Design review of a minibinder against a DUF302 domain-containing protein

The target is a DUF302 domain-containing protein from a Candidatus Woesearchaeota archaeon.

Target sequence: MLQQQQMIEWTKLYIQSKDAFLKEIQNLSQNEEWHLIANLKNGTRRLYLAQEHLNTEILLPKLGTEPVFVIVNNSKQSFNELVDHWNELKTFPKLCIVFVNPDSDLEKKWLIYPYTHDRISDPQSLKLGLKTLFETVRETK

Starting binder sequence: MDEEEIKKIIMMIIFKLVQLLGEFFDDNPNITIKIIFAFYRFVKYFLKEDSEDRRRRRRRRRR

The predicted pose of the binder on its target:
């Protein structure tokens, strides 16, 4: 299980790796509200929040119209929080939640875009699809 | 492979495709959605074409 500062460092490396091809990012910054901010060359930004376990009570008031990435450990607690608050989370088109476990010998992360996944899935299959993705990465204790 | 297992595989492919496209188009999810639905139409077209080819082969006898 990653601690919050370790998650921030993981996230920084992830952002840099993702940006290696397109080079959209002008710089990275941070403030008291967001653990990382990717300031893009086109004048927009991406906002990053690290939580050891997904906490929608803290997250939901922070969400708006800008892209937000929430980095969490791949824990059952975080998965249950995602499922239990899906109807609220799916209303934010630019929200992504990233579940990580660097110690997984399978996949080391999976991503969910609640707005997009909800609109492309039939409701009966959605929970099964989410559970399948959760199981692709070793569970964090 | 039964029908339910095929549905699970298709669902996983679609969810993985959303992950890939979402990372690319994170500021415009409508682009990701459009591409996913284009993929659905493409898969449906090929499955329909294969099914129709089998029916044509069964019905090509004339009386």
């Amino acid at each position: 299980m990653l601690q919050q500062q370790q998650m921030i460092e993981w996230t920084k490396l992830y952002i840099q790796s993702k940006d290696a091809f397109l080079k959209e990012i002008q710089n990275l910054s941070q403030n008291e509200e967001w653990h990382l901010i990717a300031n893009l060359k086109n004048g927009t930004r991406r906002l990053y929040l690290a939580q050891e376990h997904l906490n929608t009570e803290i997250l939901l008031p922070k969400l708006g119209t800008e892209p937000v990435f929430v980095i969490v450990n791949n824990s059952k607690q975080s998965f249950n929080e995602l499922v239990d608050h899906w109807n609220e989370l799916k209303t934010f088109p630019k929200l992504c939640i990233v579940f990580v476990n660097p110690d997984s010998d399978l996949e080391k992360k999976w991503l969910i875009y609640p707005y997009t996944h909800d609109r492309i899935s039939d409701p009966q299959s959605l929970k099964l699809g989410l559970k399948t993705l959760f199981e692709t990465v070793r569970e964090t204790k | 492979m039964d029908e339910e297992e095929i549905k699970k595989i298709i669902m996983m492919i679609i969810f993985k495709l959303v992950q890939l496209l979402g990372e690319f188009f994170d500021d415009n999810p409508n682009i990701t959605i459009k591409i996913i639905f284009a993929f659905y139409r493409f898969v449906k077209y090929f499955l329909k074409e294969d099914s129709e080819d089998r029916r044509r082969r069964r019905r090509r006898r004339r009386r």

Every structure and outcome here comes from prediction, not from measurement.

The first candidate carries p.Lys8Trp in the binder's first helix, and predicted binding is essentially unchanged. The lysine rests against target Leu128, and so does the tryptophan. A much larger hydrophobic surface finds no additional partner, so the starting design remains the template, the best design so far and the one in which the next swaps are made.

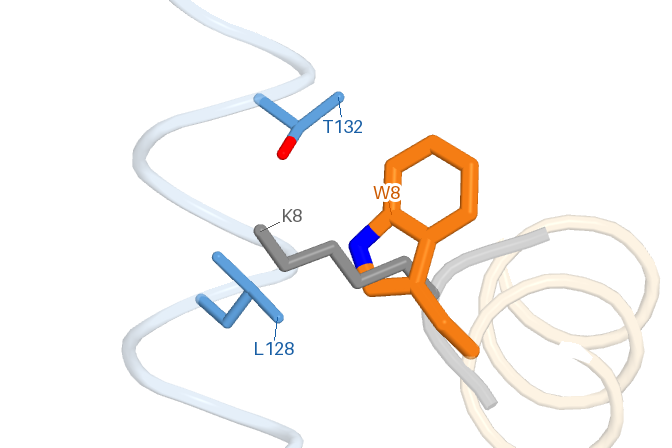
Close-up of p.Lys8Trp, with the old side chain in gray, the new one in orange, and target Leu128 and Thr132 in blue. Dashes in these pictures mark polar contacts in a single prediction; only those that persist from model to model count as bonds in the text.

Pairing p.Gln19Glu in the first helix with p.Tyr40Lys in the second gives a candidate that outperforms the template in silico. Binder Glu19 keeps the glutamine's contact with target Leu111, including a hydrogen bond to its backbone, and binder Lys40 takes over the tyrosine's hydrogen bond to the backbone of target Ile120. The gains appear elsewhere: binder Val18 reaches target Tyr113, and binder Asp27 forms a salt bridge with target Lys94. This suggests a subtly better fit, though neither swap can be credited alone. Both enter the template.

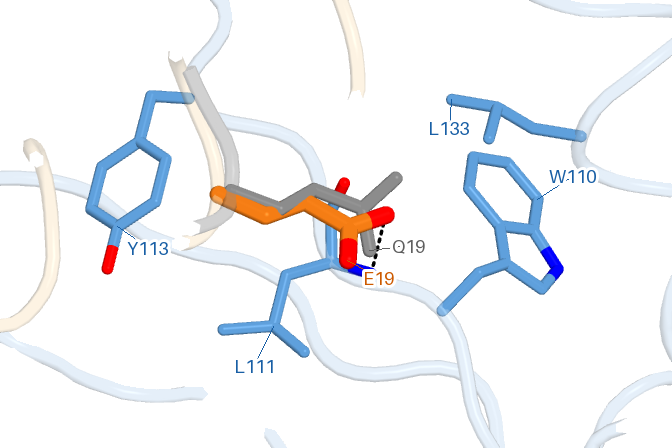
The p.Gln19Glu swap beside target Trp110, Leu111, Tyr113 and Leu133.

The first-helix swap p.Ile14Leu is predicted to be harmless but no help. Either side chain only grazes target Ile120, and trading one hydrophobic isomer for another at so marginal a contact plausibly matters little. The template keeps Ile14.

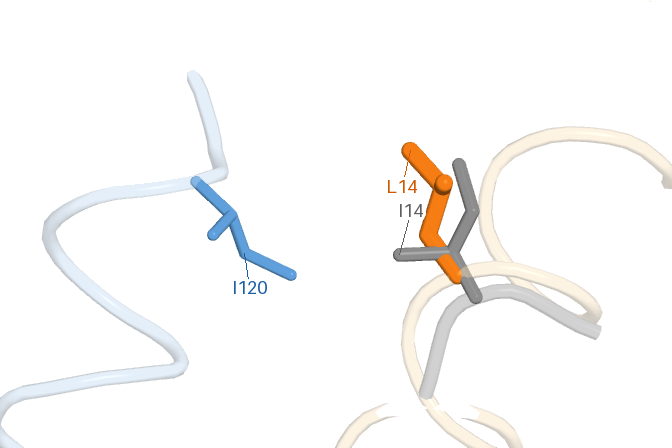
The p.Ile14Leu swap with target Ile120.

With p.Lys8Tyr and p.Val18Trp, both in the first helix, the binder ranks far lower. In the template, Lys8 touches target Leu128, while Val18 nestles among target Tyr113, Thr116, His117 and Ile120. The candidate cannot be placed reliably on the target, so its contacts are unknown. Since binder position 8 has already tolerated a large aromatic ring, crowding at position 18 is the likelier cause, but the pair does not prove it. Neither swap is kept.

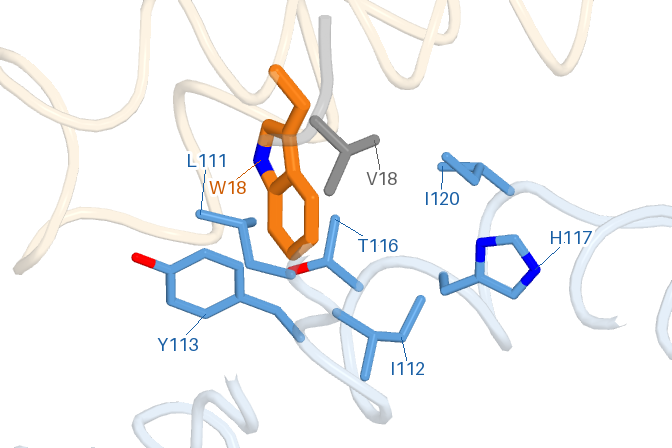
The p.Val18Trp swap among target Tyr113, Thr116, His117 and Ile120.

Near the start of the second helix, p.Pro29Ile is predicted to be very harmful. The binder's proline lies against target Pro93, and with isoleucine the model finds no trustworthy arrangement of the complex. Hydrophobic character alone is evidently not enough. Proline is compact and suits the first turn of a helix, so it may both fit this surface and set the local backbone shape. It stays in the template.

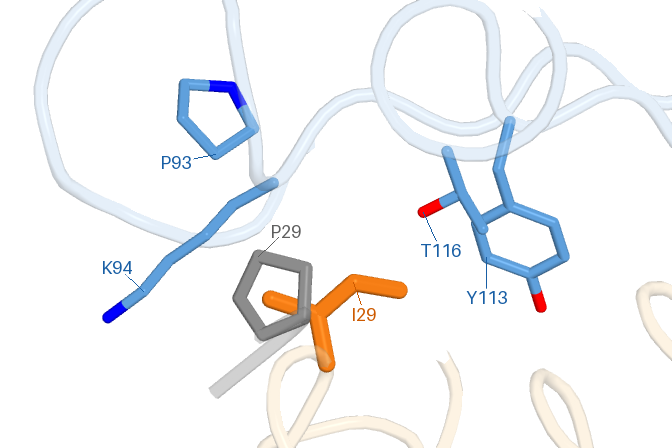
The p.Pro29Ile swap near target Pro93, Lys94, Tyr113 and Thr116.

A candidate combining p.Glu19Asp and p.Ile33Arg is much less likely to bind, by the model. The template's Glu19 hydrogen-bonds to the backbone of target Leu111, and its Ile33, in the second helix, sits against target Tyr115, Thr116 and Arg119. The new complex is too uncertain to read. Aspartate may be too short to reach the backbone, or the added arginine may be repelled by target Arg119. The effects cannot be separated, and both swaps are dropped.

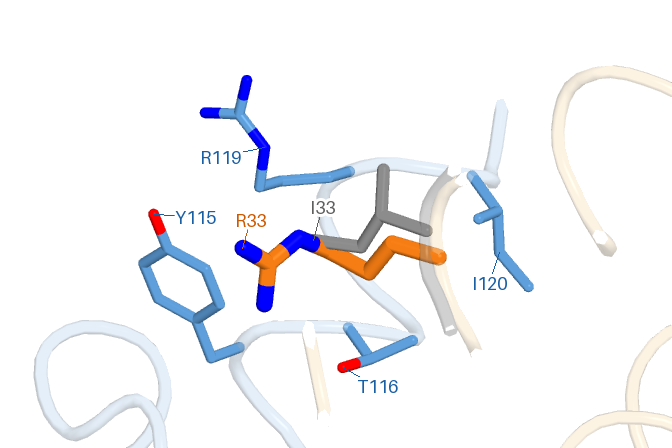
The p.Ile33Arg swap with target Tyr115, Thr116, Arg119 and Ile120.

On its own, p.Val18Gly underperforms in silico by a wide margin. Where valine fills the space between target Tyr113, Thr116, His117 and Ile120, glycine hardly reaches them. The binder shifts: its Phe15 picks up contacts with target Ile112, His117 and Leu130, while its Glu23 loses a hydrogen bond to target Tyr14 and its packing with target Lys18 and Leu111. Removing the side chain entirely, and loosening the helix with glycine, probably unsettles the fit. The template retains Val18.

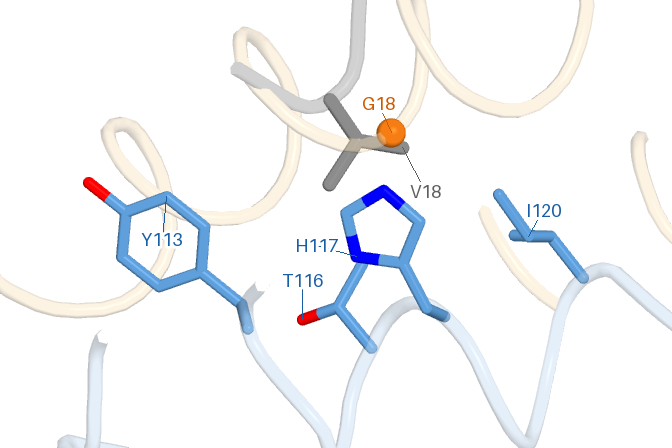
The p.Val18Gly swap facing target Tyr113, Thr116, His117 and Ile120.

After p.Phe15Pro, in the middle of the first helix, predicted binding is reduced. The phenylalanine spans target His117, Ser121, Leu126, Gly129 and Leu133, of which proline keeps only Leu133. Binder Lys8 and Met11 also come away from target Leu128, and the methionine from target Gly129. The cost probably reflects both the missing ring and the strain proline puts on the interior of a helix. The swap is set aside.

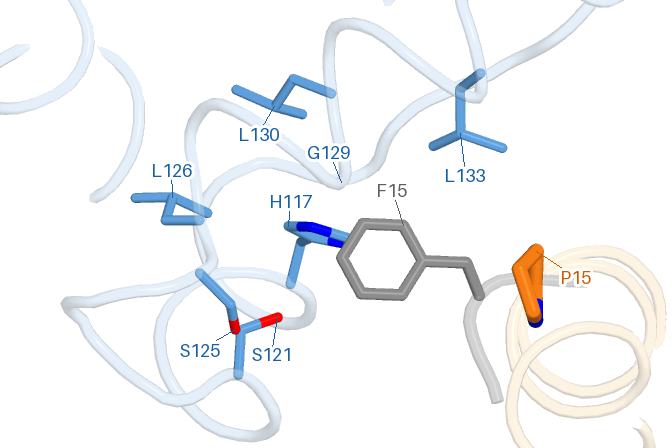
The p.Phe15Pro swap amid target His117, Ser121, Leu126, Gly129 and Leu133.

Together, the first-helix swaps p.Val18Met and p.Glu23Gln rank lower than the template. Compared with valine, binder Met18 gains target Ile112 but gives up target Ile120. Binder Gln23 still touches target Lys18, yet lacks the glutamate's hydrogen bonds with target Tyr14 and Tyr113 and its contact with target Leu111. Binder Glu19 also loses its hydrogen bond to the target backbone. Either the longer side chain or the loss of negative charge beside a target lysine could be responsible, and neither swap is carried forward.

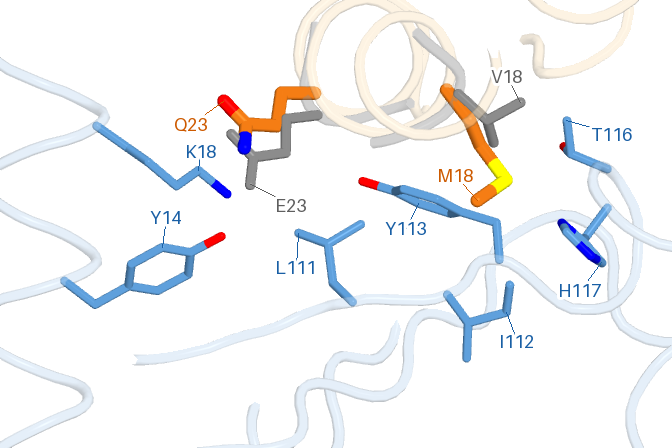
The p.Val18Met and p.Glu23Gln swaps with target Tyr14, Lys18, Leu111, Ile112 and Tyr113.

Combining p.Val18Trp with p.Pro29His sharply reduces predicted binding. The template's Val18 meets the target patch around Thr116 and His117, and its Pro29 meets target Pro93, but no dependable structure emerges for their replacements. Both sites have figured in large predicted losses already, so either swap might be enough. The template stays as it is.

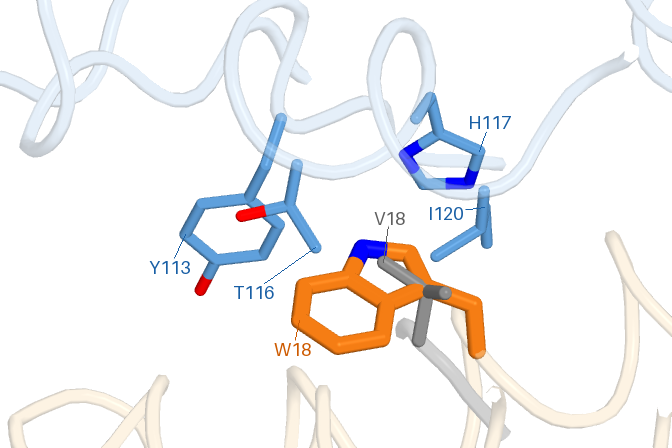
The p.Val18Trp swap alongside target Tyr113, Thr116, His117 and Ile120.

Late in the first helix, p.Gly22Met is predicted to be helpful. Glycine only skims target Tyr113, whereas methionine settles against it. A flexible, sulfur-containing side chain is a good partner for an aromatic ring, and it also favors a helix more than glycine does, so both effects may contribute. Binder Glu19 gains a salt bridge with target Lys109, and binder Lys8 moves from target Leu128 to Thr132. There are apparent costs too, as binder Val18 loses target Tyr113 and Ile120, and binder Asp26 comes near the similarly negative target Glu24. Met22 joins the template.

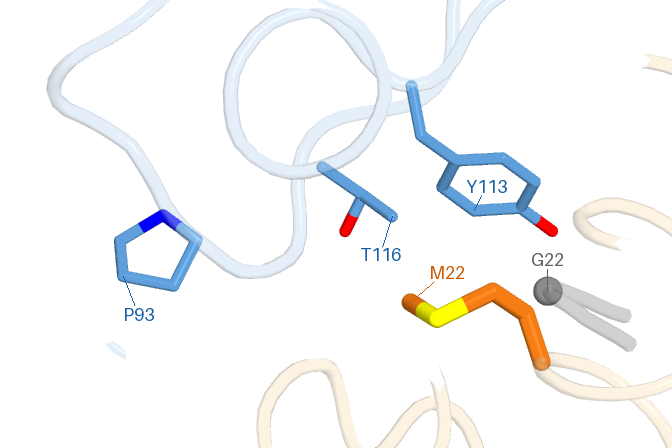
The p.Gly22Met swap next to target Pro93, Tyr113 and Thr116.

The candidate with p.Lys16Pro and p.Val18Ile ranks far below this new template. Neither lysine nor proline at binder position 16 holds a consistent contact with the target. Binder Ile18 adds target Tyr113 and Ile120 to the valine's contacts, and binder Glu19 gains polar links to target Tyr14 and Lys18, although binder Met11 leaves target Leu128 and Gly129. These contacts do not explain so large a drop. Proline distorting the first helix is a reasonable but untested inference, and both swaps are discarded.

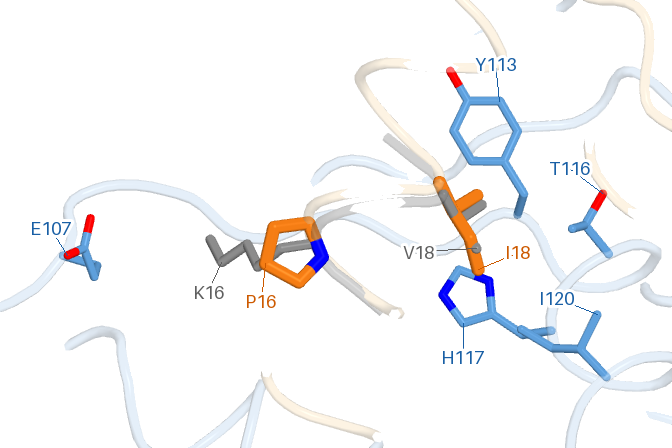
The p.Val18Ile and p.Lys16Pro swaps with target Glu107, Tyr113, Thr116, His117 and Ile120.

With p.Met11Leu in the first helix, the design is more likely to bind, by the model. Leucine covers the same stretch of target helix as methionine, at Ser125, Leu128 and Gly129, and a backbone hydrogen bond appears between binder Phe15 and target His117. Having fewer rotatable bonds, leucine may hold this surface more steadily, though its own contacts do not reveal the reason. The template takes on Leu11.

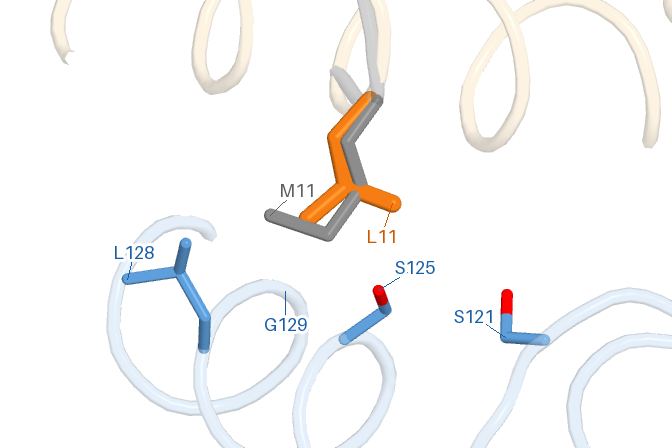
The p.Met11Leu swap opposite target Ser121, Ser125, Leu128 and Gly129.

Reversing a charge with p.Lys8Glu leaves the ranking about level. The lysine leans on target Thr132, and the glutamate on target Leu128 instead. Neither forms a salt bridge with the target, which suggests that charge matters little here. The swap is not adopted.

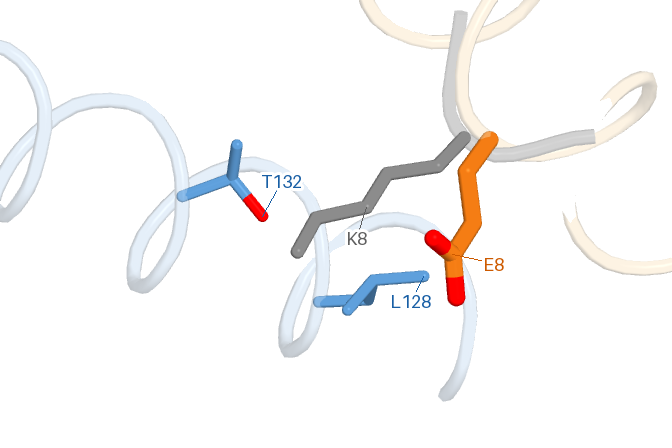
The p.Lys8Glu swap near target Leu128 and Thr132.

When p.Lys8Met accompanies p.Asp26Leu, in the loop between the first two helices, predicted binding is improved. Binder Met8 touches both Leu128 and Thr132 of the target. Binder Leu26 removes the negative charge next to target Glu24 and lies against target Arg46, Pro67 and Phe69. Nearby, binder Glu23 gains a salt bridge with target Lys18, and binder Asp27 switches its salt bridge from target Arg46 to Lys94. The recent backbone hydrogen bond of binder Phe15 disappears, and binder Lys16 approaches the positive target Lys109. Exchanging repulsion for hydrophobic contact in the loop is an attractive explanation, but neither swap is tested alone. Both pass into the template.

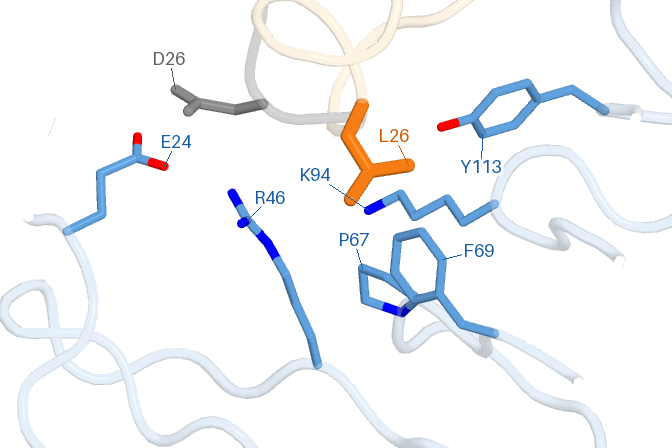
The p.Asp26Leu swap among target Glu24, Arg46, Pro67, Phe69 and Lys94.

Making p.Val18Ala along with p.Arg56Pro, in the third helix, is predicted to be harmless, with no clear gain. Binder position 56 has no lasting target partner before or after. Alanine only brushes target Thr116 and His117, which valine contacts fully, but binder Ile14 now meets target Ile120 and binder Met22 meets target Thr116. Binder Glu19 loses its salt bridge with target Lys109. Neighbors may compensate for the smaller side chain, and alanine, unlike glycine, supports a helix. Neither swap is retained.

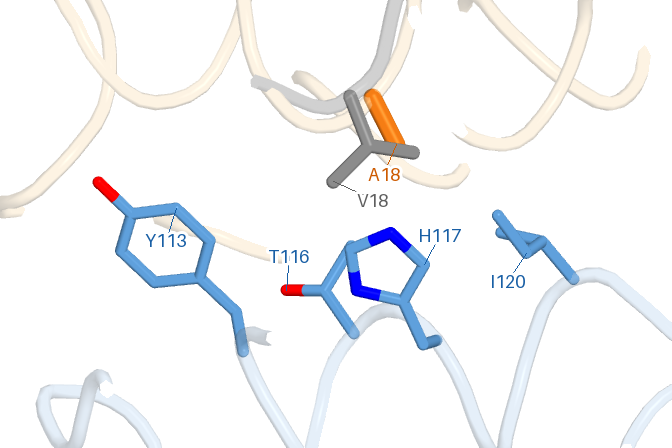
The p.Val18Ala swap beside target Tyr113, Thr116, His117 and Ile120.

In the second helix, p.Phe37Leu performs on a par with the template in silico. Both side chains make only glancing contact with target Arg119 and Ile120, so the ring seems to add little to the interface. The template keeps Phe37.

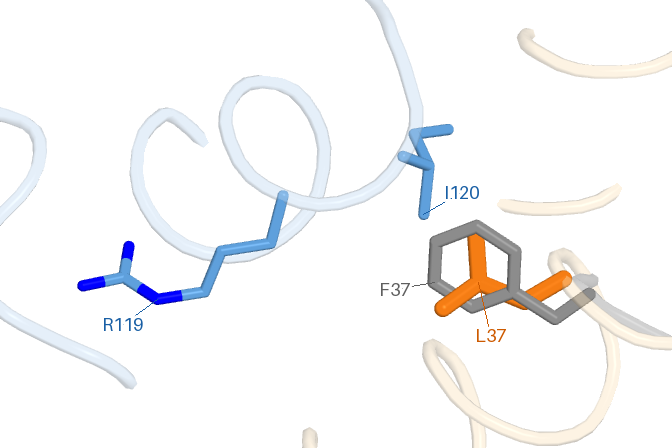
The p.Phe37Leu swap with target Arg119 and Ile120.

A candidate bearing p.Pro29Lys and p.Arg62Gln is far less likely to bind, by the model. Binder Lys29 touches target Pro93 and Tyr115 just as the proline does, and binder position 62, in the third helix, has no regular target contact in either form. However, binder Asn30 loses its hydrogen bond to target Tyr115, and binder Glu19 its salt bridge with target Lys109. Given the earlier isoleucine result, losing proline's backbone constraint is the likelier cause, although this pair does not isolate it. Both swaps are left out.

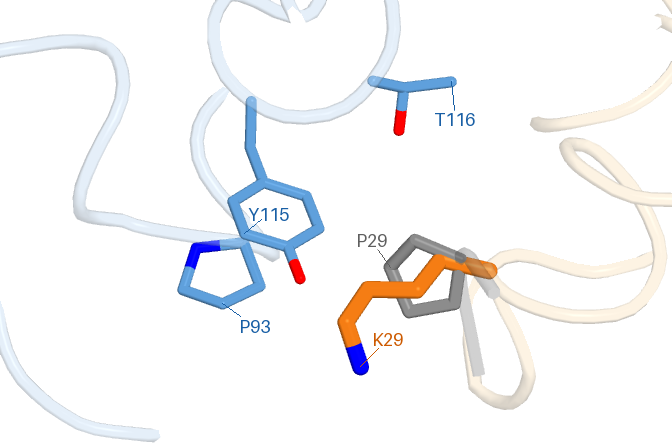
The p.Pro29Lys swap against target Pro93, Tyr115 and Thr116.

The best design overall is the template carrying p.Lys8Met, p.Met11Leu, p.Gln19Glu, p.Gly22Met, p.Asp26Leu and p.Tyr40Lys. It ranks far higher than the starting binder, and its interface is predicted with confidence.

Final binder sequence: MDEEEIKMIILMIIFKLVELLMEFFLDNPNITIKIIFAFKRFVKYFLKEDSEDRRRRRRRRRR

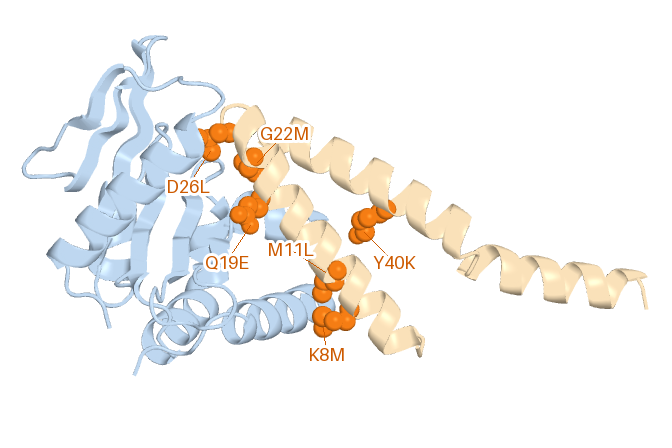
The whole final complex, with the target in pale blue, the binder in pale orange, and side chains that differ from the start as orange spheres.

Against this target, the predictions favor an unbroken first helix with a hydrophobic face. They prefer leucine to methionine at binder position 11, beside target Ser125, and methionine to glycine at position 22, against target Tyr113; each preference rests on a single swap. Binder Met12 and the aromatic Phe15 cover the target helix around Gly129 and Leu133. Binder position 18, facing target Thr116 and His117, appears to suit a small hydrophobic residue such as valine or, in the final template, alanine. In the loop and second helix, the favored design sets its Leu26 against target Pro67 and Phe69, its Pro29 against target Pro93 and Tyr115, and its Ile33 and Ile36 against target Ile120.

Around these contacts, the predictions favor acidic binder residues opposite target lysines: Glu19 with target Lys109, Glu23 with target Lys18, and Asp27 with target Lys94. Binder Asn30 and Lys40 supply hydrogen bonds to target Tyr115 and the backbone of target Ile120, respectively. Support for binder Met8, Glu19, Leu26 and Lys40 comes only from paired swaps, while binder positions 8, 14 and 37 tolerate the single swaps tried.

The predictions argue most directly against replacing binder Pro29, putting glycine at position 18, or putting proline in place of binder Phe15. With less certainty, because each comes with another swap, they also disfavor a binder with proline at 16, a bulky residue at 18, aspartate at 19, glutamine at 23, arginine at 33, or a negative charge at 26 beside target Glu24.